# Designing a minibinder for the lipoprotein-releasing system ATP-binding protein

The target, a lipoprotein-releasing system ATP-binding protein: MSDKYIIQIKNLTKIFGDGVEIKALDGINLDIERGEFLAIIGPSGSGKSTLLNQIGILDTPTSGTILLDGVDVTEMSDKQRSKTRNKQLGFIFQYHHLLPDFNALENVMMPLLISGVKSSKAREIARRVLDEVGLGDRMDHRPNQLSGGQNQRVAIARALVNKPSIVIGDEPTGNLDSKASENIYELLRKLNREHNQTFILVTHDERMAAKTDRIIRLVDGRVAENSINSS

The starting binder, a minibinder of 78 residues: MTKAEEFVEIVSRIAKKAVGYTMEQAPDNENVFIVKDPNGKEISRKDDIYLAIRALEPYLSPSSQSRIARELKEEIKK

The target's site includes a polar helical stretch from Asp78 to Lys87, a loop from His97 to Phe102, and a largely hydrophobic helical surface bearing Met109, Met110, Leu113 and Ile114. Glu106, Ser119, Arg123 and Arg158 also contribute. The binder meets this site with three helices and connecting loops.

Every structure and outcome here is a computed prediction, and no binding measurements are involved. All mutations are in the binder, and each trial is compared with the parent, the best design up to that point.

## Helix 1, helix 3 and the loop facing Ser82

Phe7, in the binder's helix 1, rests against the target's Met110 and Ile114. Is it correct to say that Phe7Ser is predicted to outperform the parent?

No, it is predicted to underperform badly, and the binder cannot be placed on the target with confidence. A small, polar serine probably cannot cover the hydrophobic surface that the ring occupied.

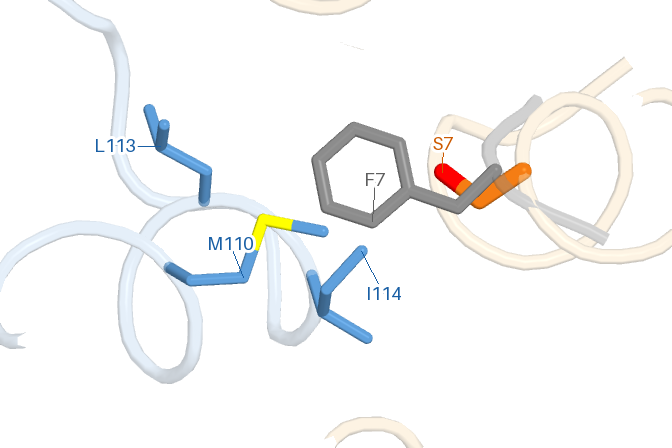
Phe7Ser beside the target's Met110, Leu113 and Ile114, with the old side chain gray, the new one orange and target residues blue. The close-ups each come from a single predicted structure, whose polar contacts are dashed; a bond that most other predictions lack is treated as absent in the text.

The binder's Ala69, in helix 3, touches the target's Asp101, while its terminal Lys78 grazes the target's Ser119. Does predicted binding go up, go down or stay flat with Ala69Lys/Lys78Tyr?

Down, and steeply. No reliable bound arrangement emerges. A lysine beside an aspartate looks attractive on paper, but there is no structure in which to check the pairing, and either mutation could be responsible.

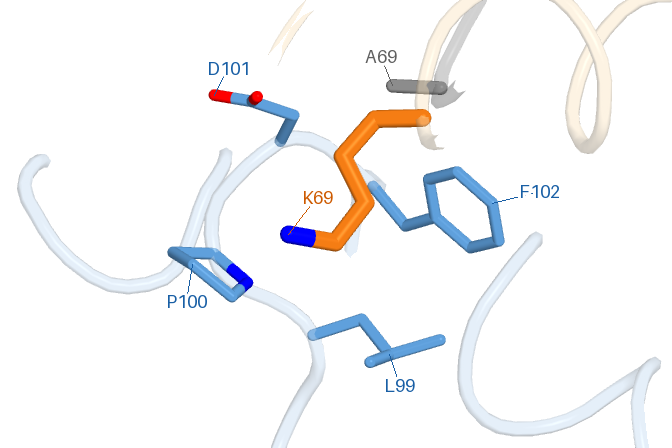
Ala69Lys with the target's Leu99, Pro100, Asp101 and Phe102.

Asn31, in a binder loop, lies against the target's Ser82, and Ala69 again starts beside Asp101. True or false: Asn31Tyr/Ala69Tyr is expected to favor binding.

True, by a large margin, and this design becomes the parent. Tyr31 spreads over the target's Ser82, Lys83 and Asn86, and Tyr69 over Leu99, Asp101 and Phe102. The binder's Ile76 also picks up the target's Glu106. Tyrosine plausibly suits both mixed surfaces because it offers a broad ring and a tip that tolerates water. This trial cannot divide the credit between them.

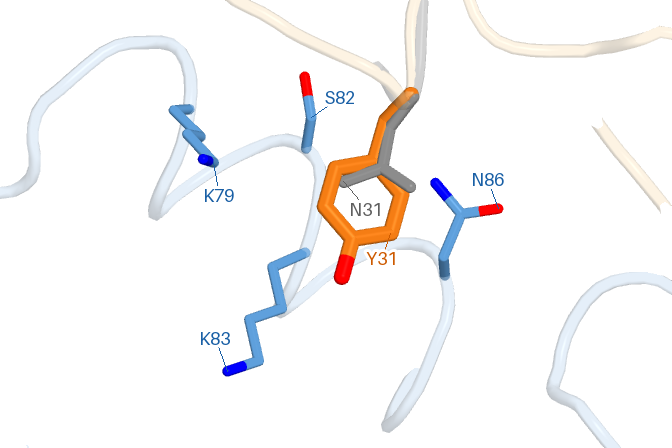
Asn31Tyr with the target's Lys79, Ser82, Lys83 and Asn86.

In the new parent, Lys73 of helix 3 hydrogen-bonds to the backbone of the target's Asp101, lies against Phe102 and forms a salt bridge with Glu106. Is modelled binding tighter or looser after Lys73Tyr?

Much looser. The tyrosine only leans on Glu106. Lysine's hydrocarbon stem and charged tip appear well matched to a spot that combines an aromatic ring, a backbone oxygen and an acid.

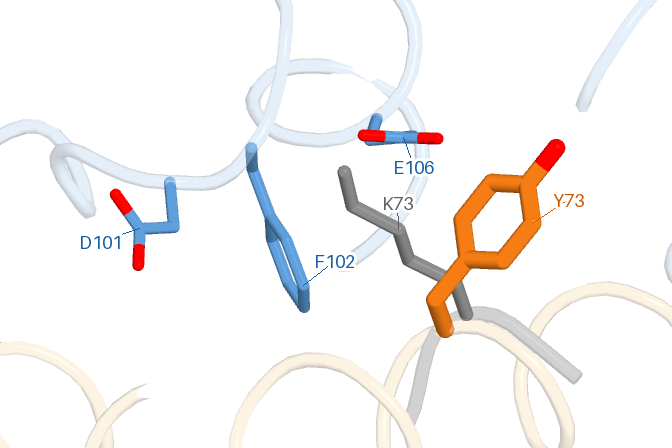
Lys73Tyr with the target's Asp101, Phe102 and Glu106.

Leu51, in the binder's helix 2, touches the target's His97, and Tyr69 covers Leu99, Asp101 and Phe102. Does Leu51Ala/Tyr69Arg compromise predicted binding?

Yes, severely. Ala51 makes no lasting contact, although the binder's Arg54 now reaches His97. Arg69 forms a salt bridge with Asp101 but leaves Leu99 and Phe102, and it comes close to the target's like-charged Arg142. Lost packing and repulsion may both matter, though the two mutations cannot yet be separated.

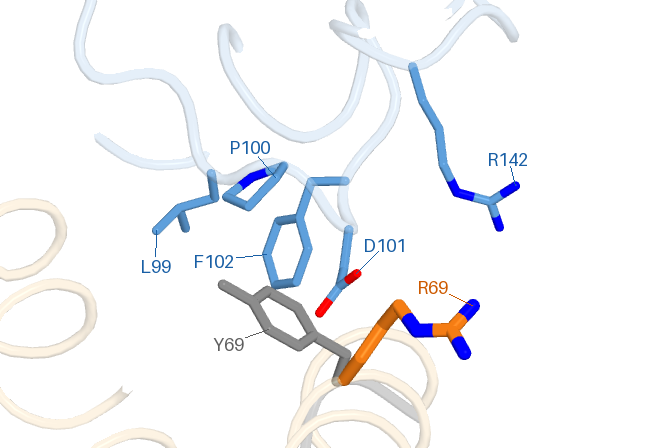
Tyr69Arg with the target's Leu99, Pro100, Asp101, Phe102 and Arg142.

## The edges near Arg123 and His97

Lys77, at the end of the binder's helix 3, only brushes the target's Ser119 and Arg123. Would it be correct to expect Lys77Asn to bind better than the parent?

No, predicted performance is on par, and the parent stays. Asn77 hydrogen-bonds to Arg123, while the binder's Ile76 loses touch with Glu106. The changes may cancel, or a hydrogen bond at the rim may simply be worth little when water can do the same job.

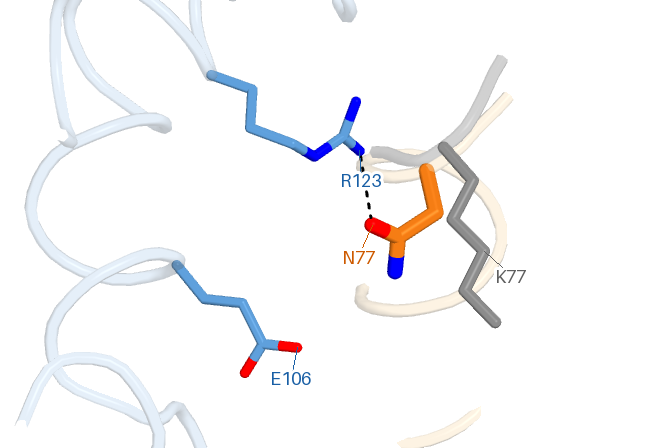
Lys77Asn with the target's Glu106 and Arg123.

Leu51Pro replaces the helix 2 leucine that touches the target's His97. Is the predicted effect on binding up, down or flat?

Flat, so the mutation is not kept. Pro51 has no steady contact with the target, which suggests that this leucine's packing contributes little. Proline often disrupts helices, but position 51 lies near the start of one, where it is more easily accommodated.

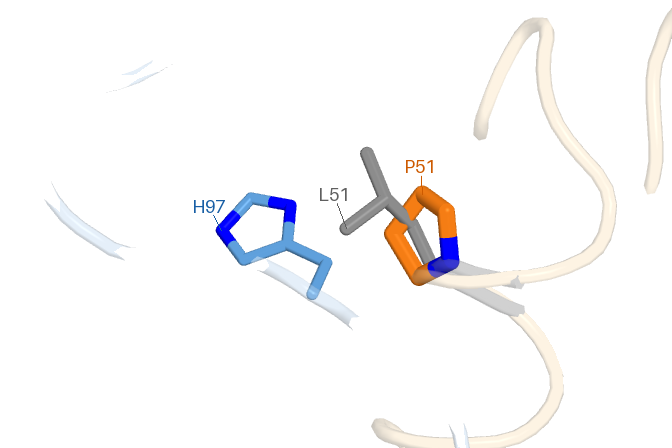
Leu51Pro with the target's His97.

## The surfaces around Met110 and Phe102

In the current parent, the binder's Phe7 contacts the target's Met110, Leu113 and Ile114. True or false: Phe7Arg would favor binding in the model.

False; it is predicted to disfavor binding strongly, and no dependable complex is found. Arginine has the bulk that serine lacked, so size alone seems insufficient. Burying a charge against these nonpolar side chains is probably costly.

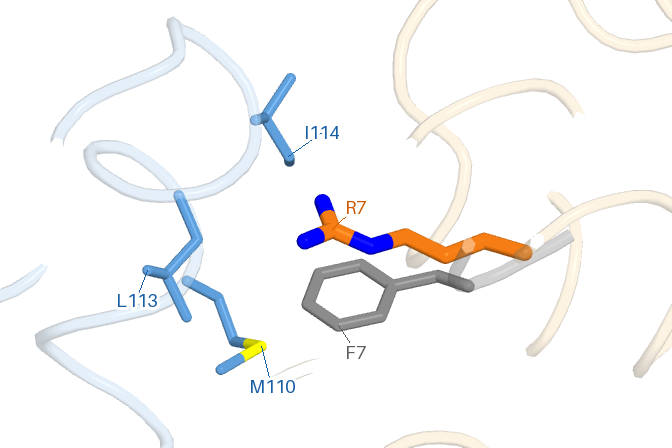
Phe7Arg with the target's Met110, Leu113 and Ile114.

The binder's Tyr69 covers the target's Leu99, Asp101 and Phe102. Its Ile76 sits against Phe102, Glu106, Met109 and Leu113, with a backbone hydrogen bond to Ser119. Should we expect tighter or looser binding after Tyr69Val/Ile76Leu?

Looser, by the prediction. Val69 no longer reaches Leu99. Leu76 keeps Phe102 and Glu106 but gives up Met109 and Leu113, and its backbone bonds to Arg123 instead. Elsewhere, the binder's Gln65 gains a hydrogen bond to Asp101 and its Phe7 loses Ile114. Thinner hydrophobic packing is a likely cause, but it cannot be pinned on either mutation.

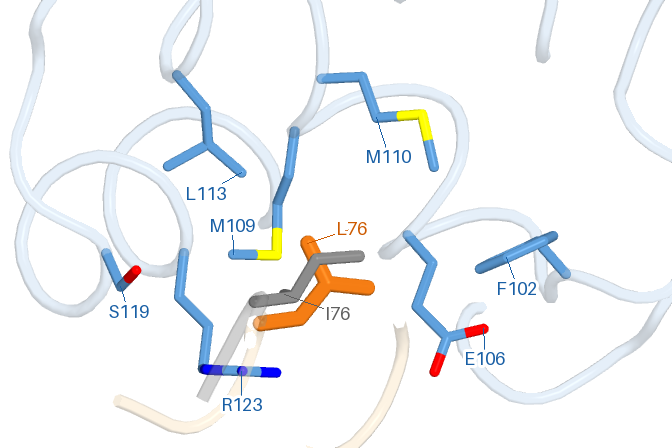
Ile76Leu with the target's Phe102, Glu106, Met109, Met110, Leu113, Ser119 and Arg123.

Phe7Leu puts an aliphatic side chain where the binder's ring meets the target's Met110, Leu113 and Ile114. Does it compromise predicted binding?

No, it matches the parent, which remains in place. Leu7 touches only Met110, and the binder's Ile76 loses Met109. Set beside serine and arginine, leucine suggests that position 7 needs a sizeable nonpolar side chain, though not necessarily a ring.

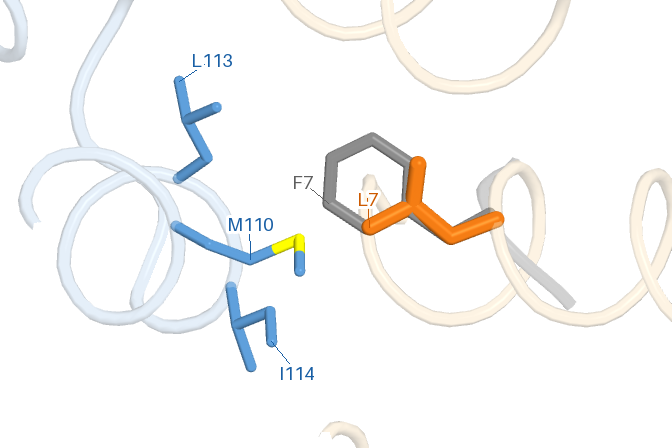
Phe7Leu with the target's Met110, Leu113 and Ile114.

Tyr69Arg now comes alone, replacing the ring that spans the target's Leu99, Asp101 and Phe102. Is it correct that this variant is predicted to beat the parent?

No, it falls far short. Arg69 forms its salt bridge with Asp101 and this time keeps Phe102, but again misses Leu99. This mutation is therefore enough to explain the drop with Leu51Ala/Tyr69Arg, even without a close approach to Arg142. Alanine and valine also miss Leu99, so broad coverage of the target's loop seems more valuable here than a charge pair.

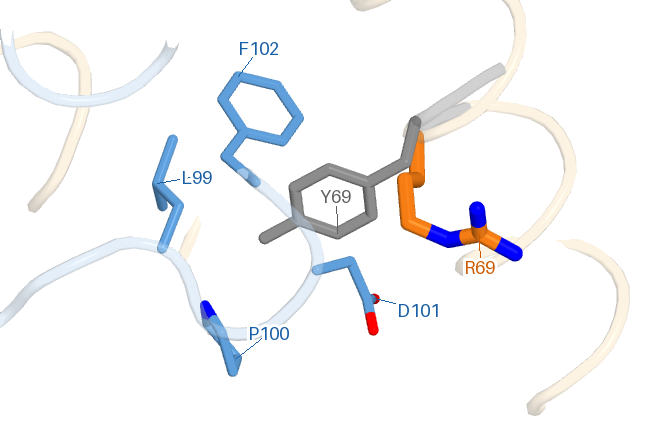
Tyr69Arg with the target's Leu99, Pro100, Asp101 and Phe102.

Ile53, in the binder's helix 2, rests on the target's Leu99, while Lys73 engages Asp101, Phe102 and Glu106. Up, down or flat: what does Ile53Tyr/Lys73Tyr do to computed binding?

Far down, with no trustworthy placement of the binder. Lys73Tyr was already very damaging alone, so little can be learned about position 53. A tyrosine there might crowd Leu99, but that remains a guess.

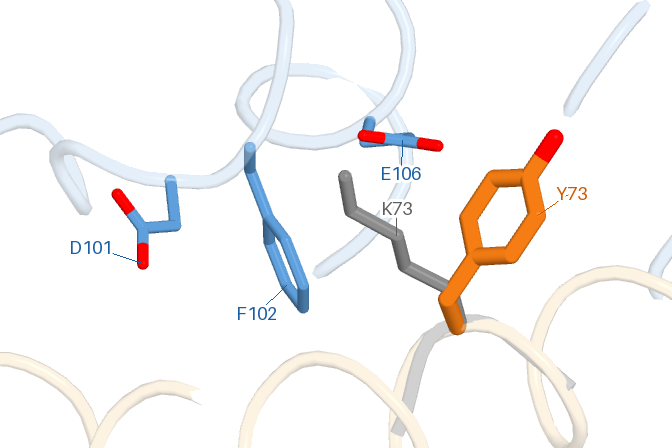
Lys73Tyr, paired here with Ile53Tyr, beside the target's Asp101, Phe102 and Glu106.

## Helix 2 and its neighbors

The binder's Tyr31 covers the target's Ser82, Lys83 and Asn86. Its Tyr50 contacts Leu99, Asn107, Met110, Pro111 and Arg158, and hydrogen-bonds to the backbone of Asn107. True or false: Tyr31Asn/Tyr50Asn is predicted to favor binding.

False; predicted binding is essentially unaffected, and the parent stays. Asn31 keeps only Ser82, and Asn50 only Leu99. The contacts do not explain how so much can be lost at no cost. Both mutations could be neutral, or their effects could be opposed.

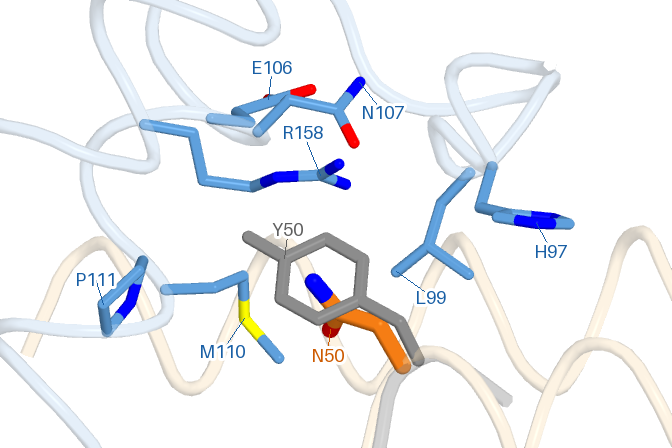
Tyr50Asn with the target's His97, Leu99, Glu106, Asn107, Met110, Pro111 and Arg158.

Glu57, in the binder's helix 2, lies against the target's Pro100, and Phe7 against Met110, Leu113 and Ile114. Is the forecast for Phe7Leu/Glu57Lys tighter or looser binding?

Looser. Leu7 again keeps only Met110, and Lys57 scarcely reaches Pro100. The binder's Arg54 loses both its hydrogen bond to the Leu98 backbone and its contact with Leu99, and Ile76 loses Glu106. Since Phe7Leu alone was neutral, Glu57Lys is the likelier cause. Glu57 sits one helical turn from Arg54 and may hold it in position, whereas lysine would repel it.

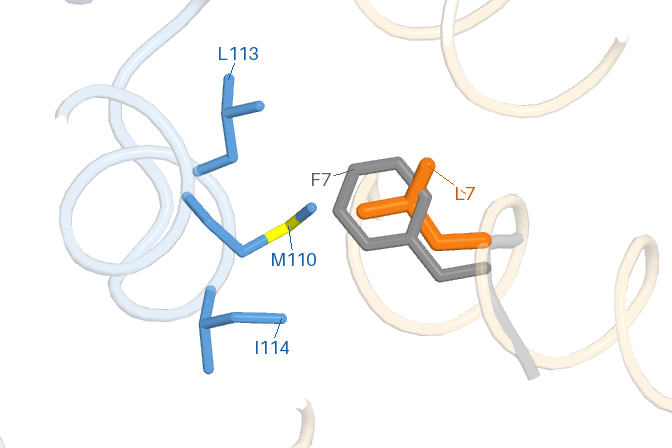
Phe7Leu, paired here with Glu57Lys, beside the target's Met110, Leu113 and Ile114.

Ala4, in the binder's helix 1, touches the target's Ile114, and Glu57 touches Pro100. Is Ala4Trp/Glu57Trp expected to compromise binding?

Yes, the predicted loss is large. Trp4 reaches Met110, Leu113 and Ile114, but the binder's Phe7 loses Ile114 and its Ile76 loses Leu113. Trp57 hardly meets Pro100, while Tyr69 gains a hydrogen bond to the Asp101 backbone. Trp4 may be displacing neighbors on an already occupied patch, though removing Glu57 could also be to blame.

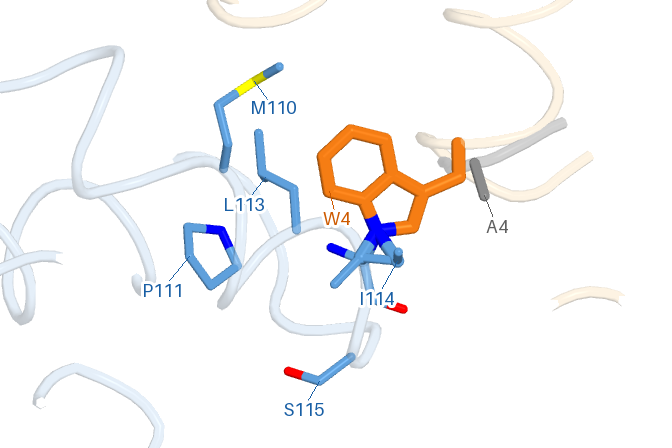
Ala4Trp with the target's Met110, Pro111, Leu113, Ile114 and Ser115.

Tyr50Asn by itself removes the ring that contacts the target's Leu99, Asn107, Met110, Pro111 and Arg158, along with its hydrogen bond to the Asn107 backbone. Is it correct to say that this variant outperforms the parent in predicted binding?

Yes, it does, and it becomes the new parent. Asn50 touches only Leu99, so the contacts do not explain the gain; perhaps the tyrosine fitted with some strain. The result does clarify Tyr31Asn/Tyr50Asn, which only broke even. The two variants differ solely at position 31, implying that Tyr31 makes a contribution of its own.

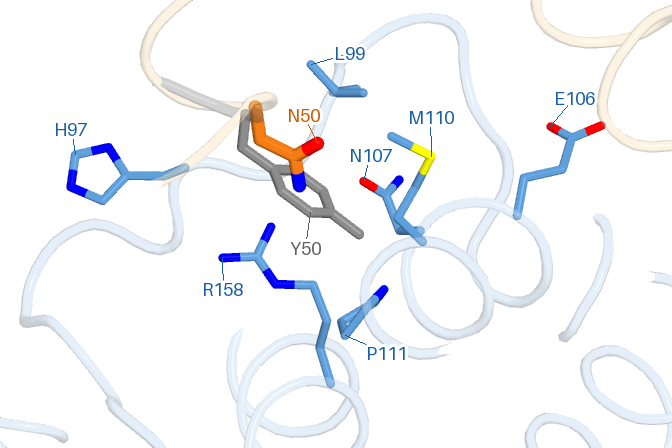
Tyr50Asn alone, with the target's His97, Leu99, Glu106, Asn107, Met110, Pro111 and Arg158.

The binder's Leu51 touches the target's His97, while Ser66 in helix 3 has no lasting contact. Does Leu51Ile/Ser66Lys send predicted binding up or down, or leave it flat?

Flat, and neither mutation is carried forward. Ile51 preserves the His97 contact, and Lys66 only skims Asp101. Position 51 again appears tolerant, and the lysine probably engages the acid too loosely to matter.

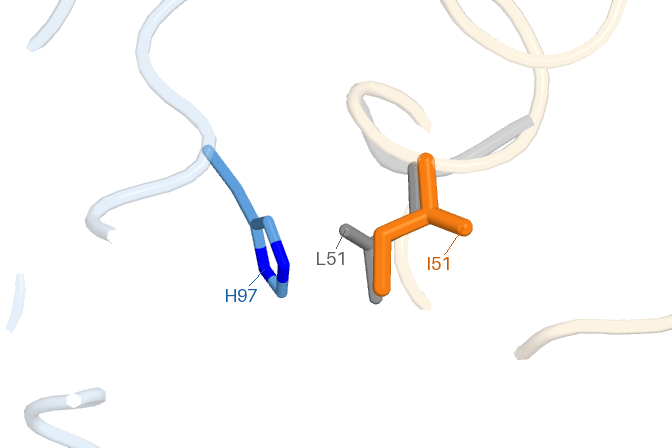
Leu51Ile with the target's His97.

## What this target wants from a binder

The best design overall is Asn31Tyr/Tyr50Asn/Ala69Tyr. It is predicted to bind far better than the starting design, and its interface is modelled with confidence.

Its sequence: MTKAEEFVEIVSRIAKKAVGYTMEQAPDNEYVFIVKDPNGKEISRKDDINLAIRALEPYLSPSSQSRIYRELKEEIKK

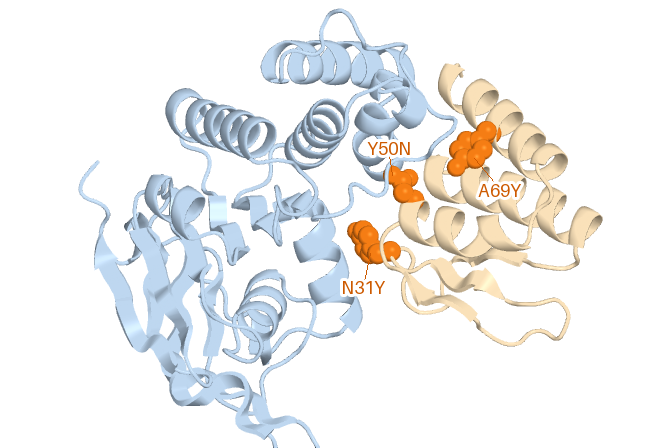
The whole final complex, with the target pale blue, the binder pale orange and side chains that differ from the start as orange spheres.

The predictions favor a sizeable nonpolar side chain, phenylalanine or leucine, at binder position 7 against the target's Met110 patch. They favor tyrosine at 69 across Leu99, Asp101 and Phe102, and lysine at 73 to engage the Asp101 backbone and Glu106. Tyrosine is preferred to asparagine at 31, along the Ser82 helix, while the reverse holds at 50. With less certainty, they support keeping Ile76 against Met109 and Leu113, and Glu57 beside the binder's Arg54. Positions 51 and 77 appear more forgiving.

The predictions argue against serine or arginine at 7, arginine at 69 and tyrosine at 73, and they give reason for caution about added bulk at 4. A new salt bridge or a larger footprint is not reliably an improvement on this target, especially when it costs packing that is already in place.